# Nanobody mutations at the surface of a DUF4256 protein

The target was a bacterial DUF4256 domain-containing protein.

Target sequence: MSILSHEETTELLNTLEARFITHPERHADTAWPDVLKRLQADERKLVVLAEMERTGGEPDVIQLPDGDLTFCDCSSETPSGRRSLCYDEQALAARKKNKPDGSAVALAEEIGIELLDEATYRHLQTLGTFDLKTSSWILTPEAIRQKGGALFCDRRYDHIFVYHNGADSYYAARGFRGMFIL

Starting nanobody, numbered sequentially along its chain: EVQLLESGGGEVQPGGSLRLSCAASGFTNGKRAMSWYRQAPGKQREWVSIIVGFGRTLYAESVKGRFTISRDNAKNTLYLQMSSLRAEDTAVYYCARGKRANVFVTGEDNYYWGQGTLVTVKP

Predicted starting complex, target first:
Amino acid sequence: MSILSHEETTELLNTLEARFITHPERHADTAWPDVLKRLQADERKLVVLAEMERTGGEPDVIQLPDGDLTFCDCSSETPSGRRSLCYDEQALAARKKNKPDGSAVALAEEIGIELLDEATYRHLQTLGTFDLKTSSWILTPEAIRQKGGALFCDRRYDHIFVYHNGADSYYAARGFRGMFIL
Amino acid sequence: EVQLLESGGGEVQPGGSLRLSCAASGFTNGKRAMSWYRQAPGKQREWVSIIVGFGRTLYAESVKGRFTISRDNAKNTLYLQMSSLRAEDTAVYYCARGKRANVFVTGEDNYYWGQGTLVTVKP
């Protein structure tokens, strides 16, 4: 078992603060001391942030339209440790040949984050420019998933696209972004 | 239906050790985070430890170095190895699992709870 050490915690917090300061457009009226206070009040968040960072997420603070603050994967491209995945475990189990190593939903659960829905993905894209070369699975509505599909998003021609594929598909340039509420 | 059942509590002298277990069932996805909490008489329930999907662990300051969380995926069982027990560790211990993948929601209604197991540290 790997305990998150004091040194790892300090390094993580320094990294998060530096990123926060560099990207003020993401945070609305939120100040870093308020973020730090919330992280110190519940150190379990640091464990999840450490895993988001390790898998290439570059998490940062964004405010959802409903006012909730989140840490959201803000790497410029889909996190590098989150690619070559099909959508969920049902799709993974149904695949007979060329199985990927896992699924987006399962890895998100393992890290302790949730996939972005379409509205949240579009909101993130108002705060910067993301997924110019990669694409991200998003939380897929049940009506679509029941018919075998799943949704992904990217940015091409400076426009946001929501498109579909079979839930069992996977590609080296397809991964996912996740978030948790602060 | 998610079910969590704690066991292993009991009476122990200061400096003693106990190992708590939590049998978990009723969920299909293996590696969500799980936690231990405790509640001393007349106190609010407090977080003790968490283990997340990649095996990282974190402890409340009051138990660091004395308690170890672990799990056995083959048995769907969460453990808390407690050592160097003190009178202030006397409490009912609960295992918990969040209702959502996001483990940071406040409020007891956002978790599944076991029935608890009593640990009593006596002089």

All structures and outcomes described here were computed, and none was tested by experiment.

## Arginine 32 to asparagine, glycine 55 to tryptophan, leucine 58 to valine

This mutant had lower predicted affinity than the starting design, which remained the baseline. In the binder's CDR1 loop, Arg32 had formed a salt bridge with target Glu109, while Leu58 in CDR2 had rested on target Glu43, Arg44 and Val47. Gly55 had only grazed target Ser2. The mutant could not be placed reliably, leaving the cause unresolved.

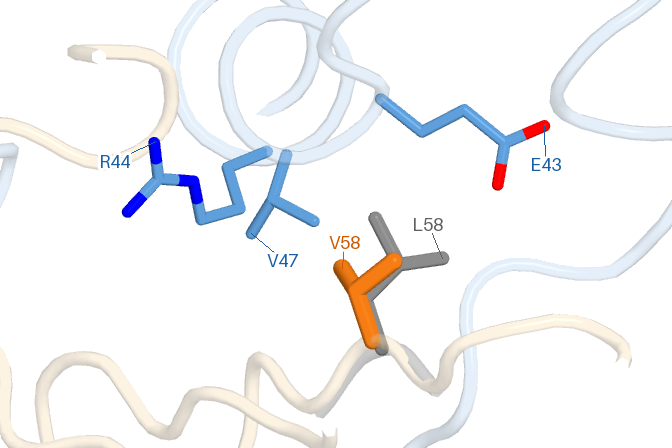
Leucine 58 to valine, overlaid on the baseline pose, with the old side chain gray, the new one orange, and target Glu43, Arg44 and Val47 blue. In every panel, a dashed line is a polar contact in that particular model; a bond that most other predictions lack is treated as absent in the text.

## Phenylalanine 54 to leucine, arginine 56 to tyrosine, leucine 58 to phenylalanine

These CDR2 mutations were predicted to improve binding, and all three entered the baseline. Leu54 retained the packing against target Glu51, Glu110 and Ile111 and made a backbone hydrogen bond with Glu110. Tyr56 gave up a salt bridge to target Glu8 but added contacts with Met1 and Ile3, and Phe58 also reached Ile3. Broader coverage of this nonpolar patch may have outweighed both the lost bridge and the loss of framework packing on target Arg44.

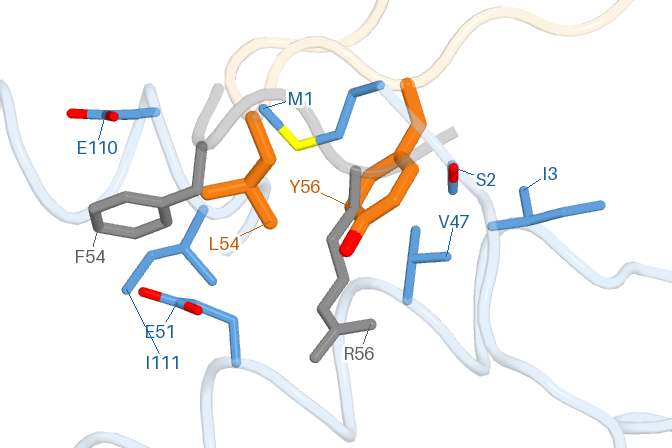
Phenylalanine 54 to leucine and arginine 56 to tyrosine, with target Met1, Ile3, Val47, Glu51, Glu110 and Ile111.

## Isoleucine 50 to tyrosine, glycine 53 to tyrosine, valine 103 to threonine

Predicted affinity was far lower, and the baseline stood. Tyr50 and Tyr53 turned glancing contacts into packing on target Arg44 and Glu110, respectively, while Thr103 in CDR3 found no stable partner. Binder Leu54, however, lost its hydrogen bond to target Glu110 and its contact with Ile111, suggesting that the added bulk displaced CDR2.

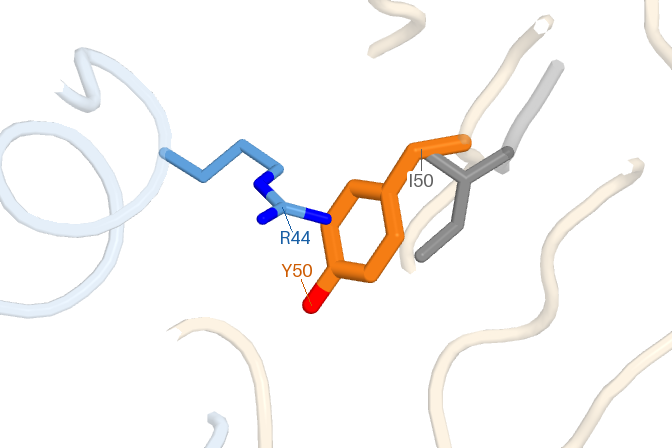
Isoleucine 50 to tyrosine, beside target Arg44.

## Glycine 53 to histidine

This single mutation was predicted to impair binding severely and was dropped. Gly53 had just brushed target Glu110, and no dependable complex emerged with histidine. Glycine probably supplied either clearance or a backbone conformation that other residues adopt poorly.

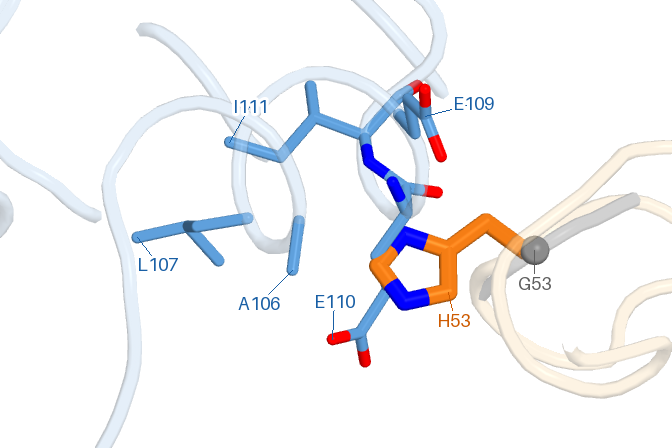
Glycine 53 to histidine, overlaid on the baseline pose near target Ala106, Glu109, Glu110 and Ile111.

## Asparagine 29 to histidine, tyrosine 56 to arginine

The pair gave much lower predicted affinity than the baseline. Asn29 had hydrogen-bonded to target Glu109 and the backbone of Ala106, and Tyr56 had covered the target's first three residues and Val47. Histidine may have mismatched those bonds, and arginine may have suited the largely nonpolar patch less well, but the mutant's placement was too uncertain to tell.

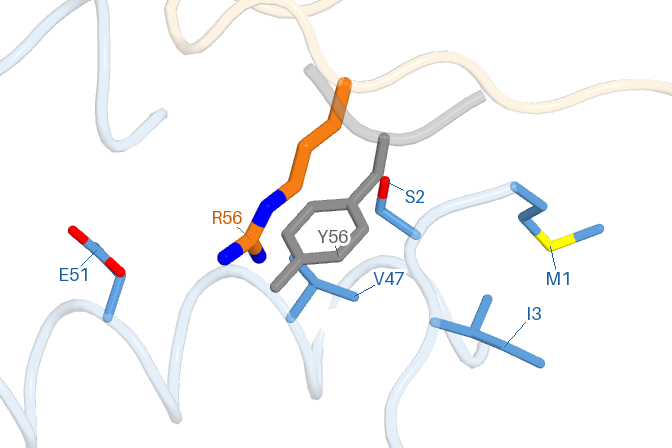
Tyrosine 56 to arginine, with target Met1, Ser2, Ile3, Val47 and Glu51.

## Threonine 28 to histidine, tyrosine 56 to proline, phenylalanine 104 to tryptophan

Together these were predicted to impair binding greatly, and none was kept. Thr28 had scarcely met target Glu89, whereas Phe104 had nestled among target Asp42, Arg44, Lys45, Val48 and Phe180. Tryptophan might have overfilled that site, while proline removed the Tyr56 ring and constrained the backbone. No reliable structure was available to separate these effects.

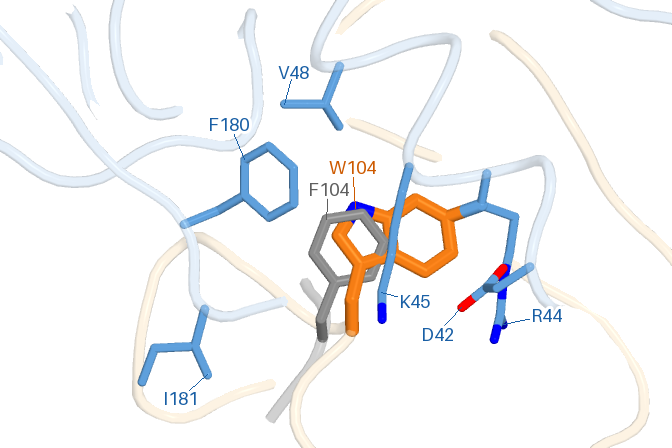
Phenylalanine 104 to tryptophan, among target Asp42, Arg44, Lys45, Val48 and Phe180.

## Asparagine 29 to valine, leucine 54 to lysine, phenylalanine 104 to glutamine

Predicted affinity fell far below that of the baseline, and the binding mode was undefined. Valine could not supply Asn29's side-chain hydrogen bonds. Lysine and glutamine put polar groups where hydrocarbon had met target Ile111, Val48 and Phe180, plausibly making these positions costlier to bury.

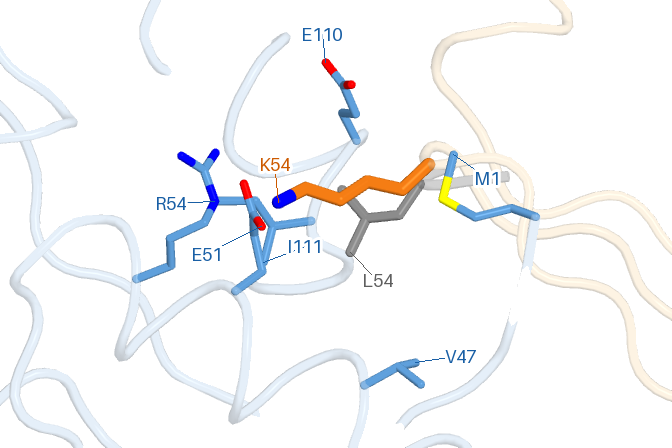
Leucine 54 to lysine, overlaid on the baseline pose near target Glu51, Arg54, Glu110 and Ile111.

## Glycine 55 to tryptophan

On its own, this mutation gave far lower predicted affinity and was discarded. Gly55 had made only fleeting contact with target Met1, so lost packing did not explain the result. The mutant had no trustworthy placement, perhaps because the loop could not accommodate a bulky indole.

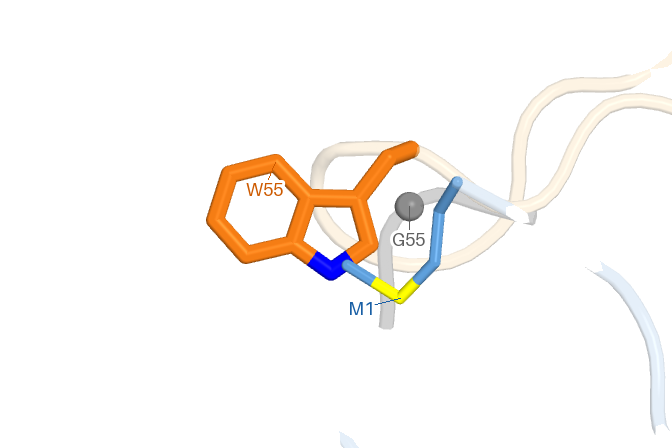
Glycine 55 to tryptophan, overlaid on the baseline pose near target Met1.

## Leucine 54 to arginine, phenylalanine 58 to tryptophan

This combination was predicted to impair binding, leaving the baseline unchanged. The new arginine formed a salt bridge with target Glu51 but lay against the target's own Arg54, and Leu54's contacts with target Glu110 and Ile111 disappeared. Trp58 held target Glu43 and Arg44 but not Ile3 or Val47. Charge repulsion and lost packing probably outweighed the gains, which included a hydrogen bond from Tyr56 to target Glu51.

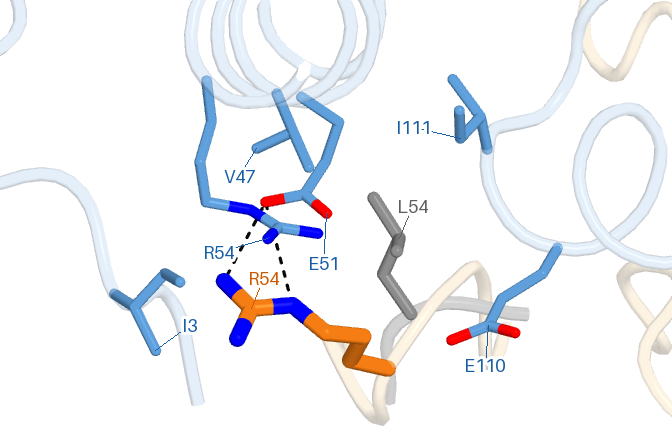
Leucine 54 to arginine, with target Glu51, Arg54, Glu110 and Ile111.

## Leucine 54 to phenylalanine, asparagine 102 to phenylalanine

With these two rings added, predicted affinity was lower than the baseline's. Phe102 kept the contacts with target Glu114 and Phe180 and added Ile181. Phe54 packed on the same residues as leucine but lacked its backbone hydrogen bond to target Glu110, hinting that fit mattered more than size.

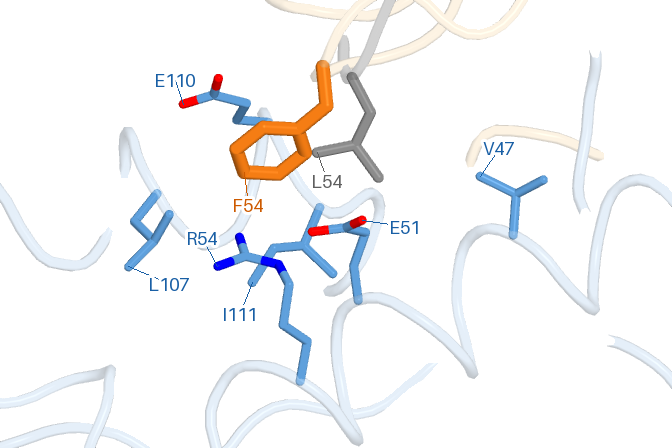
Leucine 54 to phenylalanine, with target Glu51, Glu110 and Ile111.

## Glycine 53 to proline, leucine 54 to phenylalanine

These adjacent mutations were predicted to impair binding sharply and were set aside. The complex could not be modelled with confidence. Proline's rigid backbone may have distorted the segment that had held Leu54 against target Glu110.

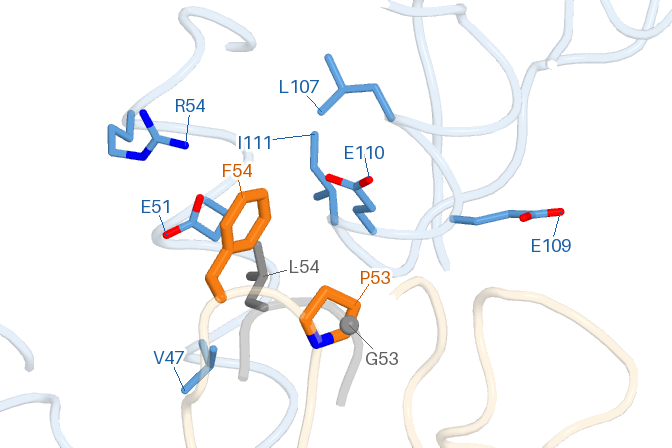
Glycine 53 to proline and leucine 54 to phenylalanine, near target Glu51, Glu109, Glu110 and Ile111.

## Arginine 32 to lysine, phenylalanine 58 to serine

Lower predicted affinity kept this mutant from replacing the baseline. Lys32 still touched target Glu109 but, despite its charge, formed no salt bridge. Of Phe58's target partners, Ser58 retained only Arg44, and binder Lys31 also lost its packing on target Glu110. Either mutation could have been responsible.

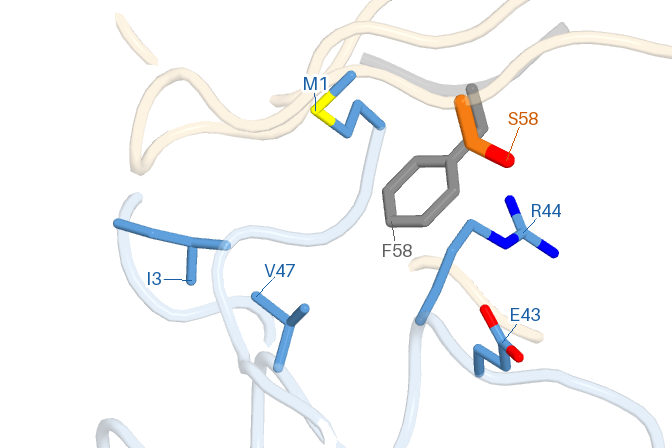
Phenylalanine 58 to serine, with target Ile3, Glu43, Arg44 and Val47.

## Asparagine 29 to leucine, phenylalanine 104 to tyrosine

The two mutations were predicted to impair binding and were not retained. Leu29 lost the hydrogen bonds to target Ala106 and Glu109. Tyr104 stayed against target Asp42, Arg44 and Lys45 but left Val48 and Phe180, possibly because its hydroxyl disfavored the nonpolar side of the site.

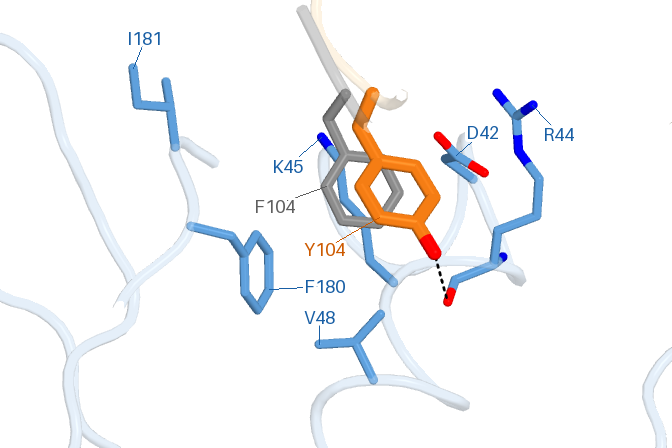
Phenylalanine 104 to tyrosine, with target Asp42, Arg44, Lys45, Val48 and Phe180.

## Phenylalanine 58 to tryptophan, tyrosine 111 to phenylalanine

Predicted affinity was higher, and this mutant became the baseline. With Leu54 present, Trp58 preserved the contacts with target Ile3, Glu43, Arg44 and Val47, which suggested that arginine had been the liability in the earlier pairing. Binder residue 111 made no lasting target contact in either form, while Val103 gained a backbone hydrogen bond to target Gly112. Neither mutation could be credited alone.

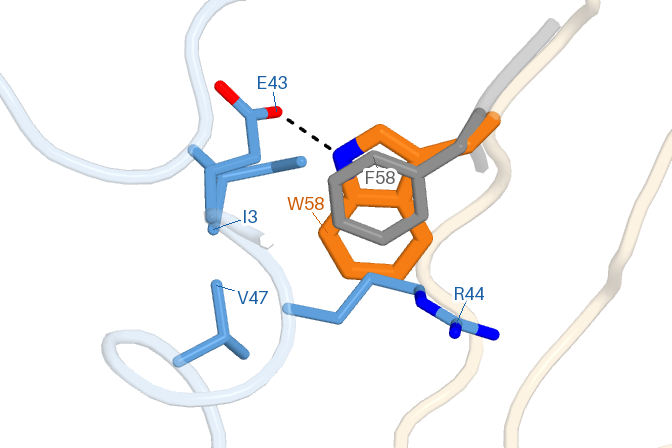
Phenylalanine 58 to tryptophan, with target Ile3, Glu43, Arg44 and Val47.

## Valine 52 to leucine

This CDR2 mutation was predicted to improve binding greatly and was kept. Val52 had lacked a stable target contact, and Leu52 only skimmed target Arg44 and Val47, although Val103 now packed against target Gly112. These small changes did not explain so large an effect; leucine may have helped to seat the loops.

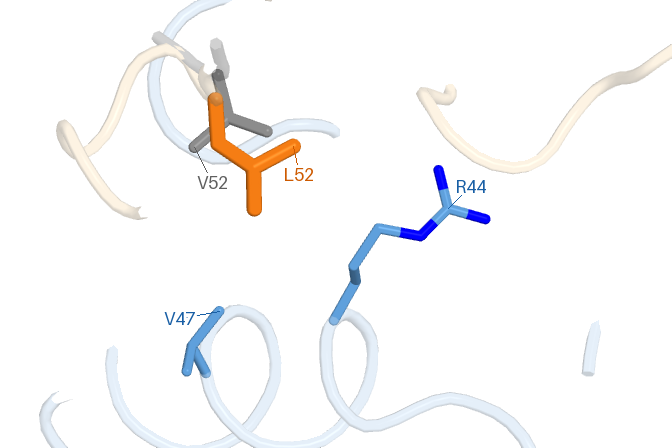
Valine 52 to leucine, near target Arg44 and Val47.

## The resulting design and the target's preferences

The best design carried Leu52, Leu54, Tyr56, Trp58 and Phe111. Its interface was confidently modelled, and its predicted affinity was far higher than that of the start.

Its sequence: EVQLLESGGGEVQPGGSLRLSCAASGFTNGKRAMSWYRQAPGKQREWVSIILGLGYTWYAESVKGRFTISRDNAKNTLYLQMSSLRAEDTAVYYCARGKRANVFVTGEDNFYWGQGTLVTVKP

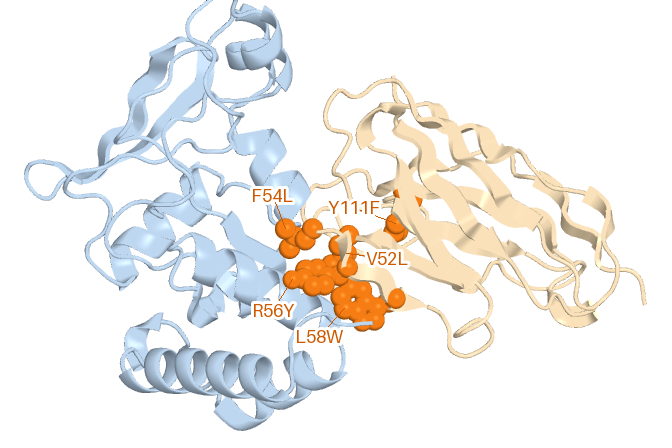
The whole complex, with the target pale blue, the binder pale orange and side chains differing from the start as orange spheres.

The predictions favored a CDR2 with leucines at 52 and 54, the latter against target Glu51, Glu110 and Ile111, and aromatic rings at 56 and 58 spanning target Ile3, Glu43, Arg44 and Val47. In CDR3, they favored phenylalanine at 104 against target Val48 and Phe180. Polar contacts completed the interface: Asn29 hydrogen-bonded to target Ala106 and Glu109, and Arg32 and Arg100 paired with target Glu109 and Glu114, respectively.

The clearest thing to avoid was bulk in place of the binder's Gly53 or Gly55. On the weaker evidence of combined mutations, the predictions also disfavored a positive charge at binder position 54, a small side chain at 58, and replacement of Asn29, Arg32, Tyr56 or Phe104.